The binder covers a patch of adenosylmethionine-8-amino-7-oxononanoate aminotransferase from Planctomycetota where strands, loops and a short helical stretch meet, bringing acidic side chains close to methionines, leucines and phenylalanines. The binder is a nanobody, and the target chain may be just one domain of the enzyme.

Target sequence: MAAKITGSVVDISPSGDLITDLTAERLVGIGHSEETKIVVDDEFETFGIYGPEHQQPEMTLIAILEDGQPLRLHLVSDSASMMLGVKKGAPVQVH

Starting nanobody: QVQLVESGGGLVQPGGSLRLSCAASGSISSIRTMGWYRQAPGEQRESVASMSSSGREIYADSVKGRFTISRDNAKNTVALQMNSLKPEDTAVYYCHAFVRDDRDTIFYWGQGTQVTVSS

Computed backbone of the complex, before any changes:
């Protein structure tokens, strides 16, 4: 199925999180359920959107949305950019 | 399931070189990124280098210009050429892979190979 919305990685945080251009406003109308699929760099899939107070295991790729911040991709306890090999410009699809 | 087996570690003098190799087996068609991280006693792990399935390379600043990652997709191996080694490079080096699974990206790692840089 085609993505409901497409964005990109626009920055890498000091800890290696993948900062996207997918703001909360752009994600309005997308269900934030455990079935929401996010595909990074056409290679890495994760399901669901979490808050910053998640309880996910180490080395799990998750999507995080905080108030006032765009969606970011986080690898728990490590650098998503370094460990996955993902750089600025990588596509991000939400289904 | 994916299994990763590292080889090539050892003792080397400062300024020397080593080449690490890692062979993947099992459900290898789902492997995406392969790479290397290292951990010295009492320290947090440090991501060293990784290569995506499309060939994009990323290196830690501490190893840029000295280490080179390469990947042979036909043999499902990844290698790390380590030149100009320093005592600070002493650590257990682990091969890792991120593998596409049904609903997730799964992290696998090997048993590690010791690299010691010492006079």
């Amino acid at each position: 199925m085609a993505a409901k919305i497409t964005g990109s990685v626009v920055d890498i945080s000091p800890s290696g999180d993948l900062i996207t251009d997918l703001t909360a406003e752009r994600l309005v109308g997308i269900g934030h359920s455990e079935e929401t699929k996010i595909v990074v760099d056409d290679e890495f899939e994760t399901f669901g959107i979490y808050g910053p107070e998640h309880q996910q295991p180490e080395m799990t790729l998750i999507a995080i949305l905080e108030d006032g911040q765009p969606l970011r991709l986080h690898l728990v306890s490590d650098s998503a950019s370094m460990m996955l090999g993902v750089k600025k410009g990588a596509p991000v699809q939400v289904h | 399931q994916v299994q990763l087996v590292e080889s090539g570690g050892g003792l080397v003098q400062p300024g020397g070189s080593l080449r690490l190799s890692c062979a993947a087996s099992g459900s290898i068609s789902s492997i995406r990124t392969m790479g290397w991280y290292r951990q010295a006693p009492g320290e947090q792990r440090e991501s060293v280098a990784s290569m995506s399935s499309s060939g994009r390379e990323i290196y830690a600043d501490s190893v840029k210009g000295r280490f080179t990652i390469s990947r042979d997709n036909a043999k499902n191996t990844v290698a790390l050429q380590m030149n100009s080694l320093k005592p600070e490079d002493t650590a257990v080096y682990y091969c890792h892979a991120f593998v596409r699974d049904d609903r997730d990206t799964i992290f696998y790692w090997g048993q590690g190979t010791q690299v010691t840089v010492s006079s």

All structures and outcomes here come from computational prediction, so real binding may differ. Residues are numbered sequentially along each chain, without an antibody numbering scheme. Each candidate adds mutations to the template, the best design so far, which is initially the starting nanobody.

## Candidate 1: CDR1 and CDR3

What happens with T33Y in CDR1 and H96V in CDR3? The candidate ranks far worse and cannot be placed reliably on the target. In the template, T33 rests against target F44 and L84 and hydrogen-bonds to the L84 backbone, while H96 contacts target M83. Tyrosine may be too bulky here, though the valine could also be responsible.

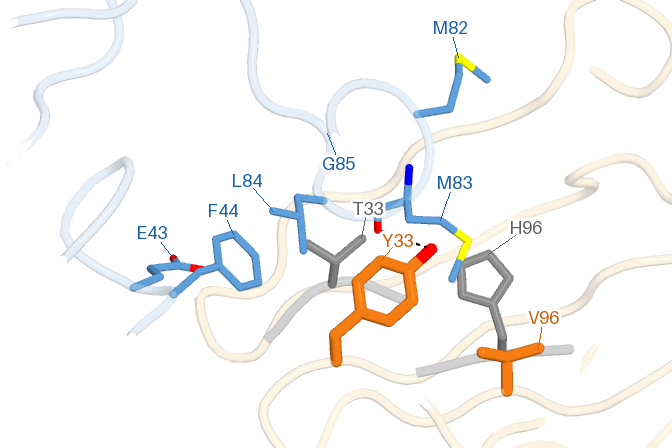
T33Y and H96V near target F44, M83 and L84, with old side chains gray, new ones orange and target residues blue. Dashes in these pictures mark polar contacts in a single prediction; the description keeps to bonds found in a majority of the models.

## Candidate 2: Three leucines

How does the nanobody take R32L, I58L and F98L, one in each CDR? Computed binding goes down, and the pose shifts. Binder position 32 gives up target E43 and F44, position 58 leaves target M82 and G85 to K87, and position 98 trades target L75, M83 and L84 for F44. CDR3 gains backbone hydrogen bonds to target M59 and L61, apparently too little compensation.

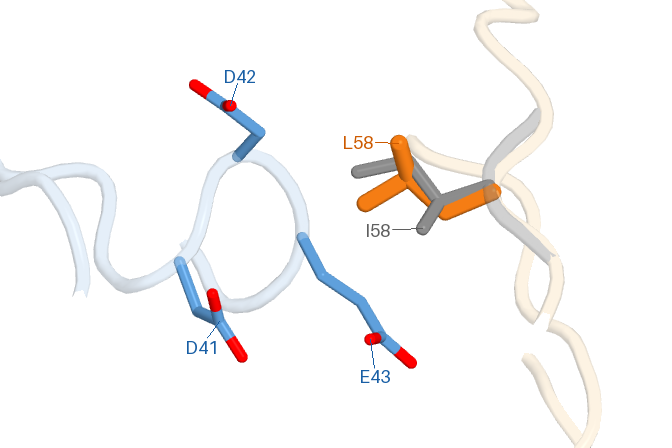
I58L near target D41, D42 and E43, with the old binder laid onto the new pose.

## Candidate 3: Along CDR3

What about F98L, R100H and F107M? The predicted effect is negative. The smaller L98 keeps target M83 and L84 but loses L75, and H100 replaces a salt bridge to target E45 with a hydrogen bond. M107 retains the contacts with target M59 and M83. Elsewhere, binder T33 lets go of target L84, and framework R45 loses its salt bridge to target E58.

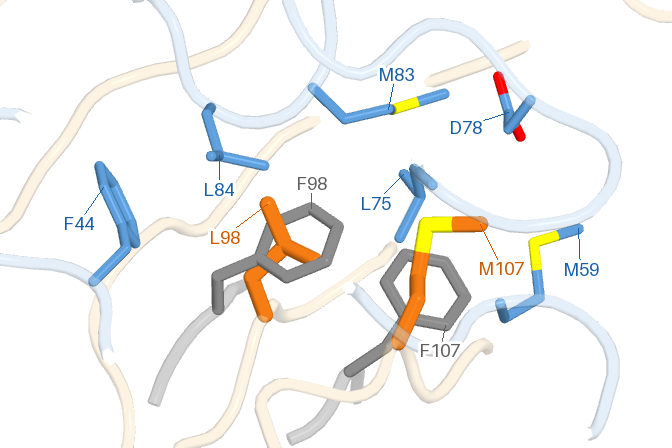
F98L and F107M among target F44, M59, L75, M83 and L84.

## Candidate 4: Three arginines

Suppose R32K, R100L and R103S come together? They are predicted to be severely damaging, leaving no dependable pose. The template's R32 lies against target E43 and F44, while R100 and R103 form salt bridges to target E45 and E35. Removing two positive charges beside an acidic surface is a plausible cause.

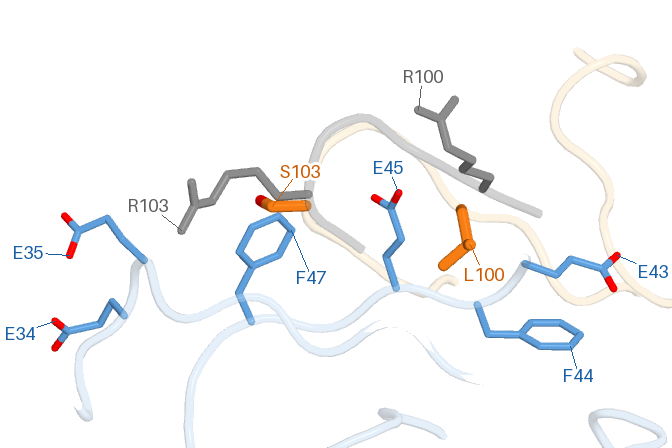
R103S and R100L near target E34, E35, E45 and F47.

## Candidate 5: Two tyrosines

What follows from S53Y in CDR2 and R103Y in CDR3? This pair ranks worse. S53 hydrogen-bonds to target E43, which Y53 only grazes. R103 pairs with target E35, bonds to the E34 backbone and leans on F47, whereas Y103 merely brushes E34 and F47. The rings seem to supply little in return for the lost polar contacts.

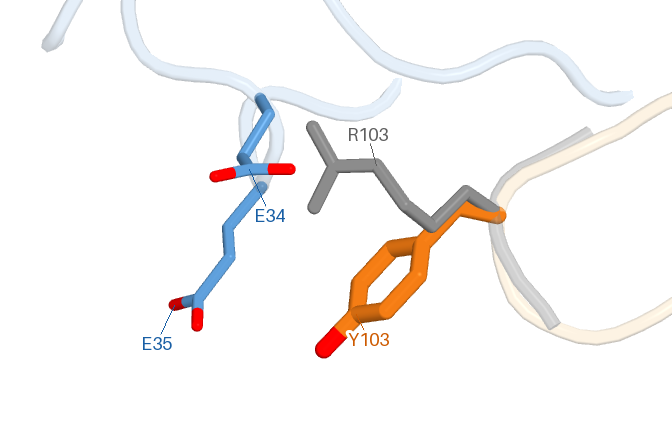
R103Y beside target E34 and E35, with the old binder laid onto the new pose.

## Candidate 6: Neighbors in CDR1

Where do R32Y and T33L take the design? Computed binding goes up, and both enter the template. Y32 keeps the arginine's contacts with target E43 and F44 and adds a hydrogen bond to E45. L33 cannot make threonine's hydrogen bond, but offers a hydrophobic side chain to target F44 and L84.

The pose shifts too. Binder S52 and R56 gain polar contacts with target E43, and F98 reaches target F44, while framework contacts from R45 and S47 are lost. The benefit may lie in this closer engagement of the target's strand.

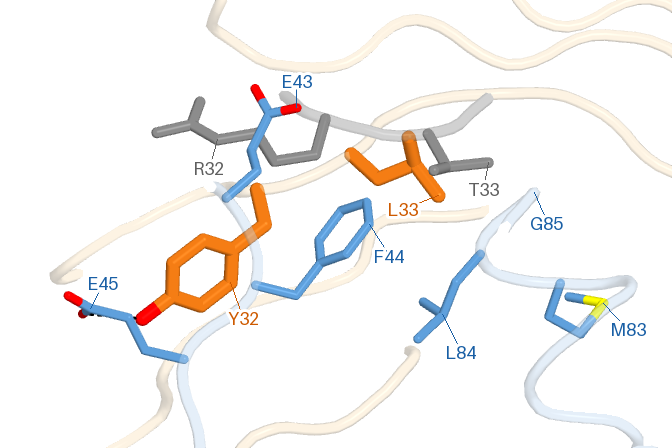
T33L and R32Y beside target E43, F44, E45 and L84.

## Candidate 7: Across the three loops

How do L33P, R56T and R100S fare? Predicted binding drops sharply, and the pose becomes uncertain. In the template, L33 covers target F44 and L84, R56 forms salt bridges with target D41 and E43, and R100 lies against target F47. Proline may distort CDR1, and the two short, neutral replacements lack arginine's reach and charge.

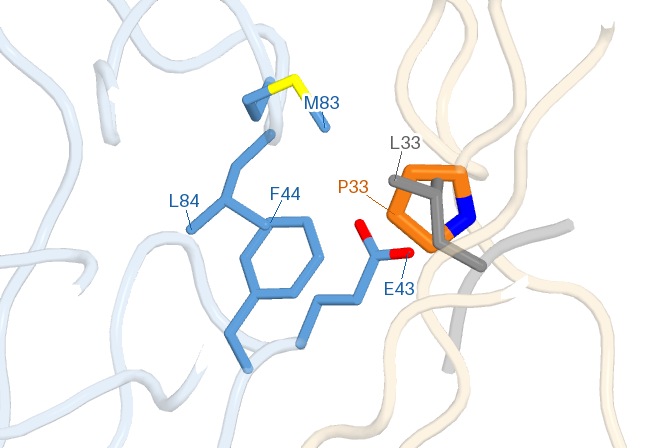
L33P near target F44, M83 and L84.

## Candidate 8: Positions 32, 106 and 107

What comes of Y32H, I106P and F107Y? The candidate ranks far worse, with no trustworthy placement. Y32 normally bonds to target E45, and I106 touches target T60. F107 sits among target M59, L75, M83 and L84, with a backbone hydrogen bond to M59. Proline could disturb that backbone pairing, and a hydroxyl may suit such oily surroundings poorly.

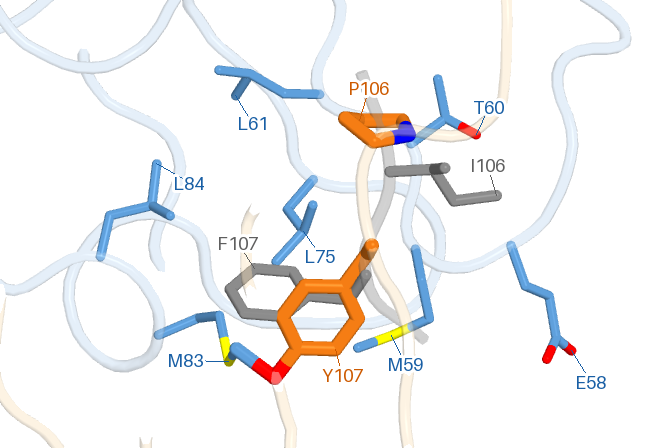
F107Y and I106P near target M59, T60, L75, M83 and L84.

## Candidate 9: Positions 56 and 100

And with R56H and R100G? The predicted effect is strongly negative. Histidine, shorter and mostly uncharged, loses the salt bridges to target D41 and E43. Glycine has no side chain to lay against target F47, and although binder R103 picks up that contact, it apparently cannot make up the loss.

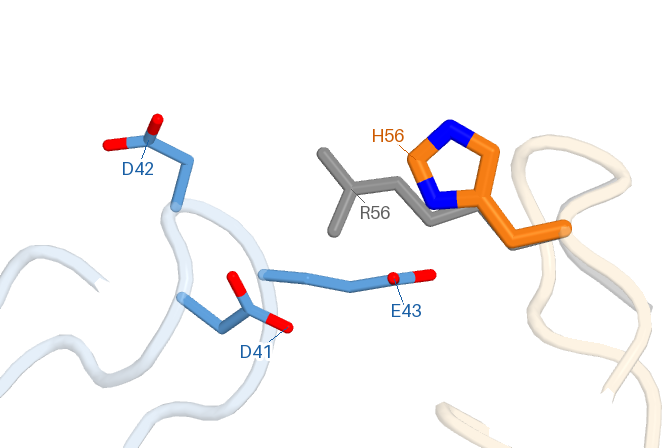
R56H facing target D41, D42 and E43.

## Candidate 10: Positions 33 and 98

What do L33F and F98Y do? They rank far worse, and no clear binding mode emerges. The template's L33 and F98 both contact target F44 and L84, with F98 also reaching L61. Each mutation enlarges a side chain in this shared hydrophobic space, so crowding is a reasonable guess.

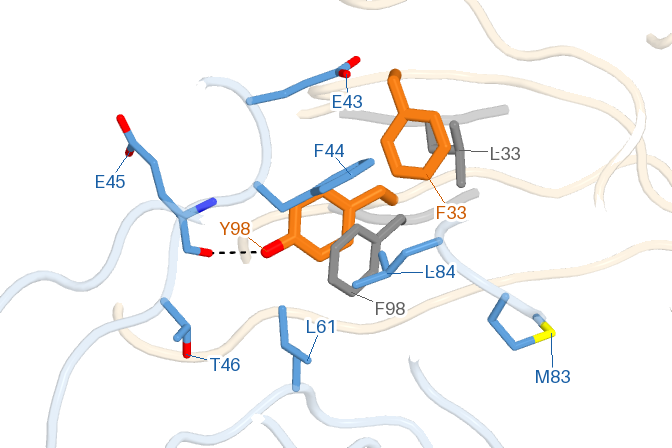
F98Y and L33F around target F44, L61 and L84.

## Candidate 11: Positions 32 and 100

How does the interface respond to Y32W and R100K? Computed binding falls steeply. W32 still meets target F44 and E45, but loses E43 and the tyrosine's hydrogen bond to E45. K100 forms a salt bridge to target E45 in place of arginine's contact with F47. A new salt bridge does not guarantee a better design.

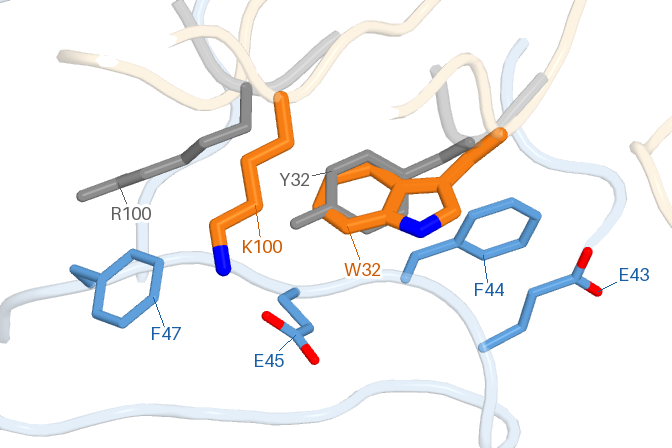
Y32W and R100K beside target E43, F44, E45 and F47.

## Candidate 12: CDR1 and CDR2

What is the effect of L33Y with I58F? The pair is predicted to be highly damaging, and the complex has no reliable pose. Rings replace a leucine against target F44 and L84 and an isoleucine against target G85. Aromatic residues at binder position 33 keep accompanying this result, suggesting limited room, although they always arrive with other mutations.

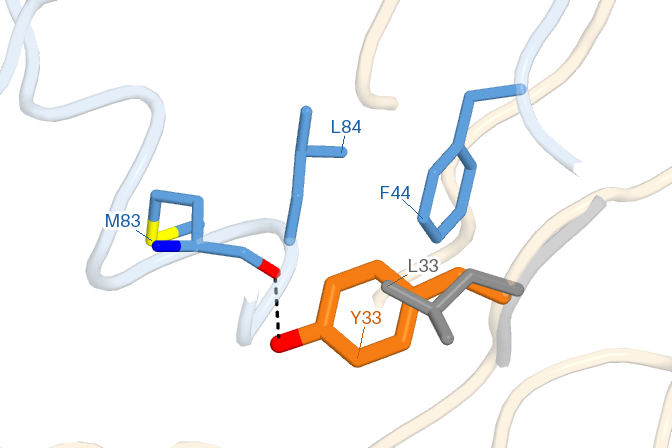
L33Y near target F44, M83 and L84.

## Candidate 13: Within CDR3

Where does F98L land when paired with D104E? It ranks better, and the pair is carried forward. L98 keeps target F44 but releases L61 and L84, while position 104 only skims the target before and after. Binder T105 gains target L61 and framework Y37 gains M83, though L33 loses L84 and I58 loses G85.

The smaller leucine may let its neighbors settle differently. F98L also appears in candidates 2 and 3, so any benefit seems to depend on its surroundings.

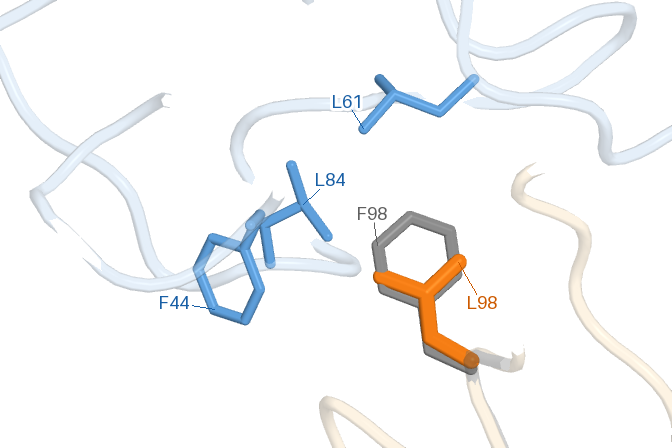
F98L beside target F44, L61 and L84.

## Candidate 14: Two serines in CDR2

What changes with S52P and S54A? They are predicted to be tolerated, ranking about level with the template, which stays. Both serines give up hydrogen bonds to target E43. P52 instead nestles against E43 and F44, and binder L33 regains target L84, so added packing may offset the missing bonds.

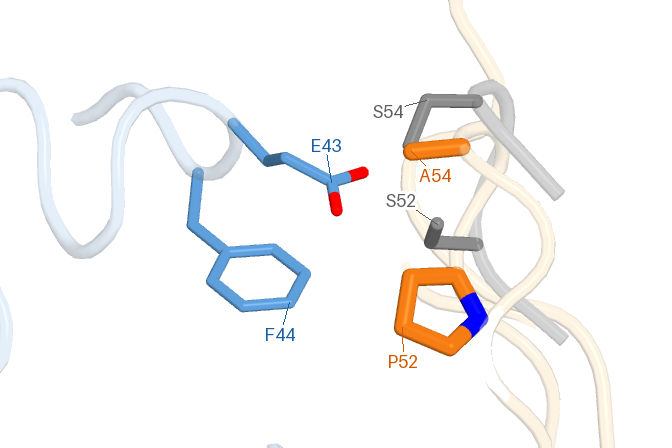
S52P and S54A next to target E43 and F44.

## Candidate 15: Along CDR2

What should we expect from S52T, S53E and E57A? The predicted effect is positive, and all three join the template. T52 keeps serine's hydrogen bond to target E43 and, with its extra methyl group, adds packing against E43 and F44. Binder L33 recovers target L84, while R100 loses a salt bridge to target E45.

Position 53 stays marginal, and position 57 has no stable target contact either way. Threonine offers the most visible explanation, but its contribution is not isolated.

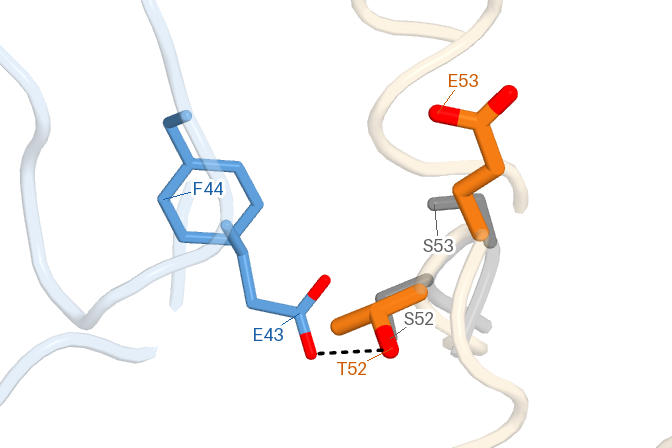
S52T and S53E by target E43 and F44.

## Candidate 16: Positions 56, 98 and 100

How do R56N, L98I and R100V compare? They rank far worse and yield no credible pose. Asparagine cannot reproduce the salt bridges to target D41 and E43, and valine has less reach than the arginine lying on target F47. Isoleucine branches closer to the backbone than leucine, which may alter the fit against target F44.

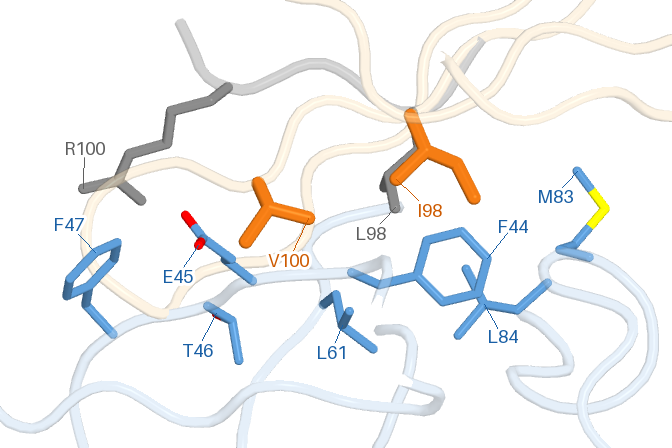
L98I and R100V near target F44, F47 and L61, with the variant laid onto the earlier design's pose.

## Candidate 17: Positions 33, 54 and 98

What results from L33Y, S54Y and L98V? Computed binding goes far down, and the nanobody's position is unresolved. Both leucines touching target F44 are replaced, one by something larger and one by something smaller, as is a serine bonded to target E43. Crowding at position 33 would fit the earlier pattern, but any of the three could contribute.

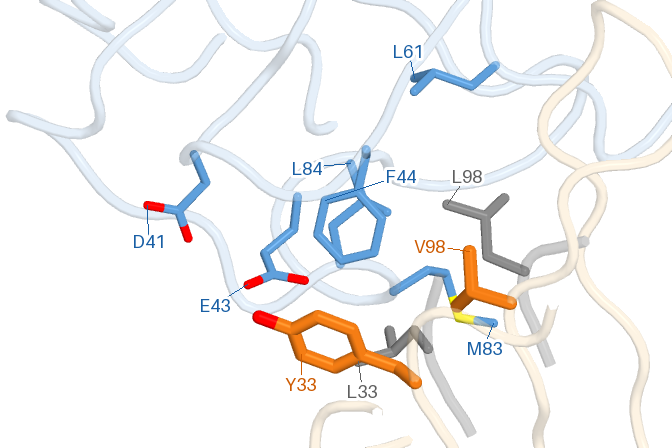
L33Y and L98V around target F44, L61 and L84.

## Candidate 18: Positions 56 and 98

What happens with R56K and L98F? The candidate ranks worse. Lysine keeps the salt bridge to target D41 but loses E43, perhaps because it lacks arginine's broad, forked tip. F98 adds target L61 and L84 to its contact with F44, yet binder T105 loses L61 and H96 loses target M83. The ring seems to gain contacts at its neighbors' expense.

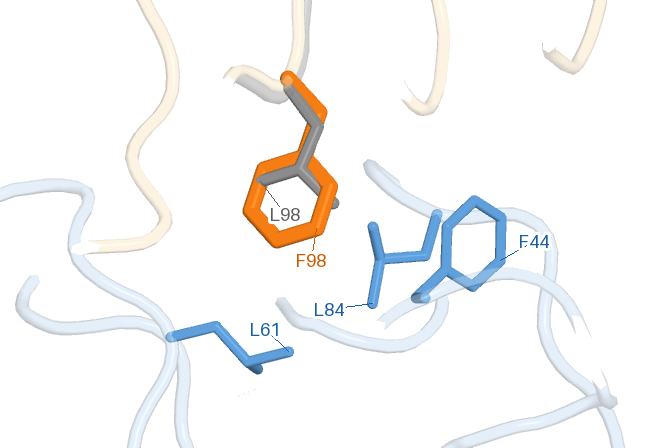
L98F among target F44, L61 and L84.

## Candidate 19: Positions 33 and 107

What about L33Q and F107I? Computed binding is about unchanged, and the template is retained. Q33 stays on target F44 and exchanges packing against L84 for a hydrogen bond to its backbone. I107 keeps the backbone bond to target M59 and contacts with M59, L75 and M83. It loses target L84, which binder L98 picks up, so the changes appear to balance.

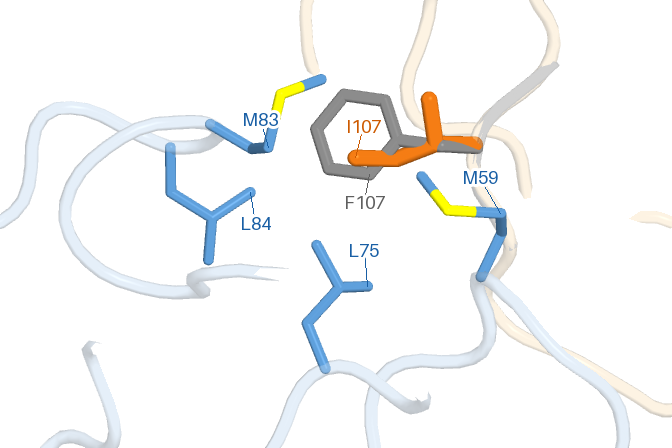
F107I among target M59, L75, M83 and L84.

## What this target asks of a binder

The best design is candidate 15, which carries R32Y, T33L, S52T, S53E, E57A, F98L and D104E. It ranks far better than the starting nanobody, and its interface is predicted with confidence.

Final nanobody: QVQLVESGGGLVQPGGSLRLSCAASGSISSIYLMGWYRQAPGEQRESVASMTESGRAIYADSVKGRFTISRDNAKNTVALQMNSLKPEDTAVYYCHALVRDDRETIFYWGQGTQVTVSS

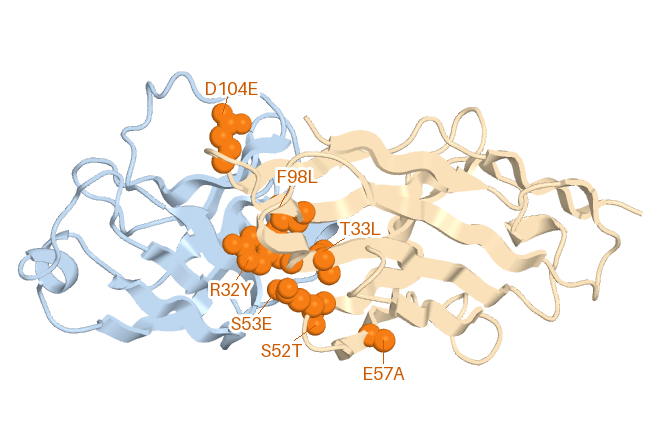
The final complex, with the target pale blue, the binder pale orange and side chains that differ from the start shown as orange spheres.

The predictions favor surrounding target F44 with binder Y32, L33, T52 and L98, with the tyrosine also hydrogen-bonding to target E45. Position 33 appears to want a medium-sized side chain, either leucine or glutamine. Against the acidic stretch, they favor arginine at binder 56, spanning target D41 and E43, and small hydroxyl-bearing residues at 52 and 54. Arginine is also preferred at binder 100, beside target F47.

In CDR3, the favored arrangement pairs the backbones of T105 and F107 with target L61 and M59. Position 107 places a hydrophobic side chain, phenylalanine or isoleucine, among target M59, L75 and M83.

Because mutations always come in groups, the warnings are inferences. The predictions argue against aromatic rings or proline at binder 33, replacing Y32 or the arginines at 56 and 100, tyrosine, isoleucine or valine at 98, and proline or an added hydroxyl in the stretch at 106 and 107.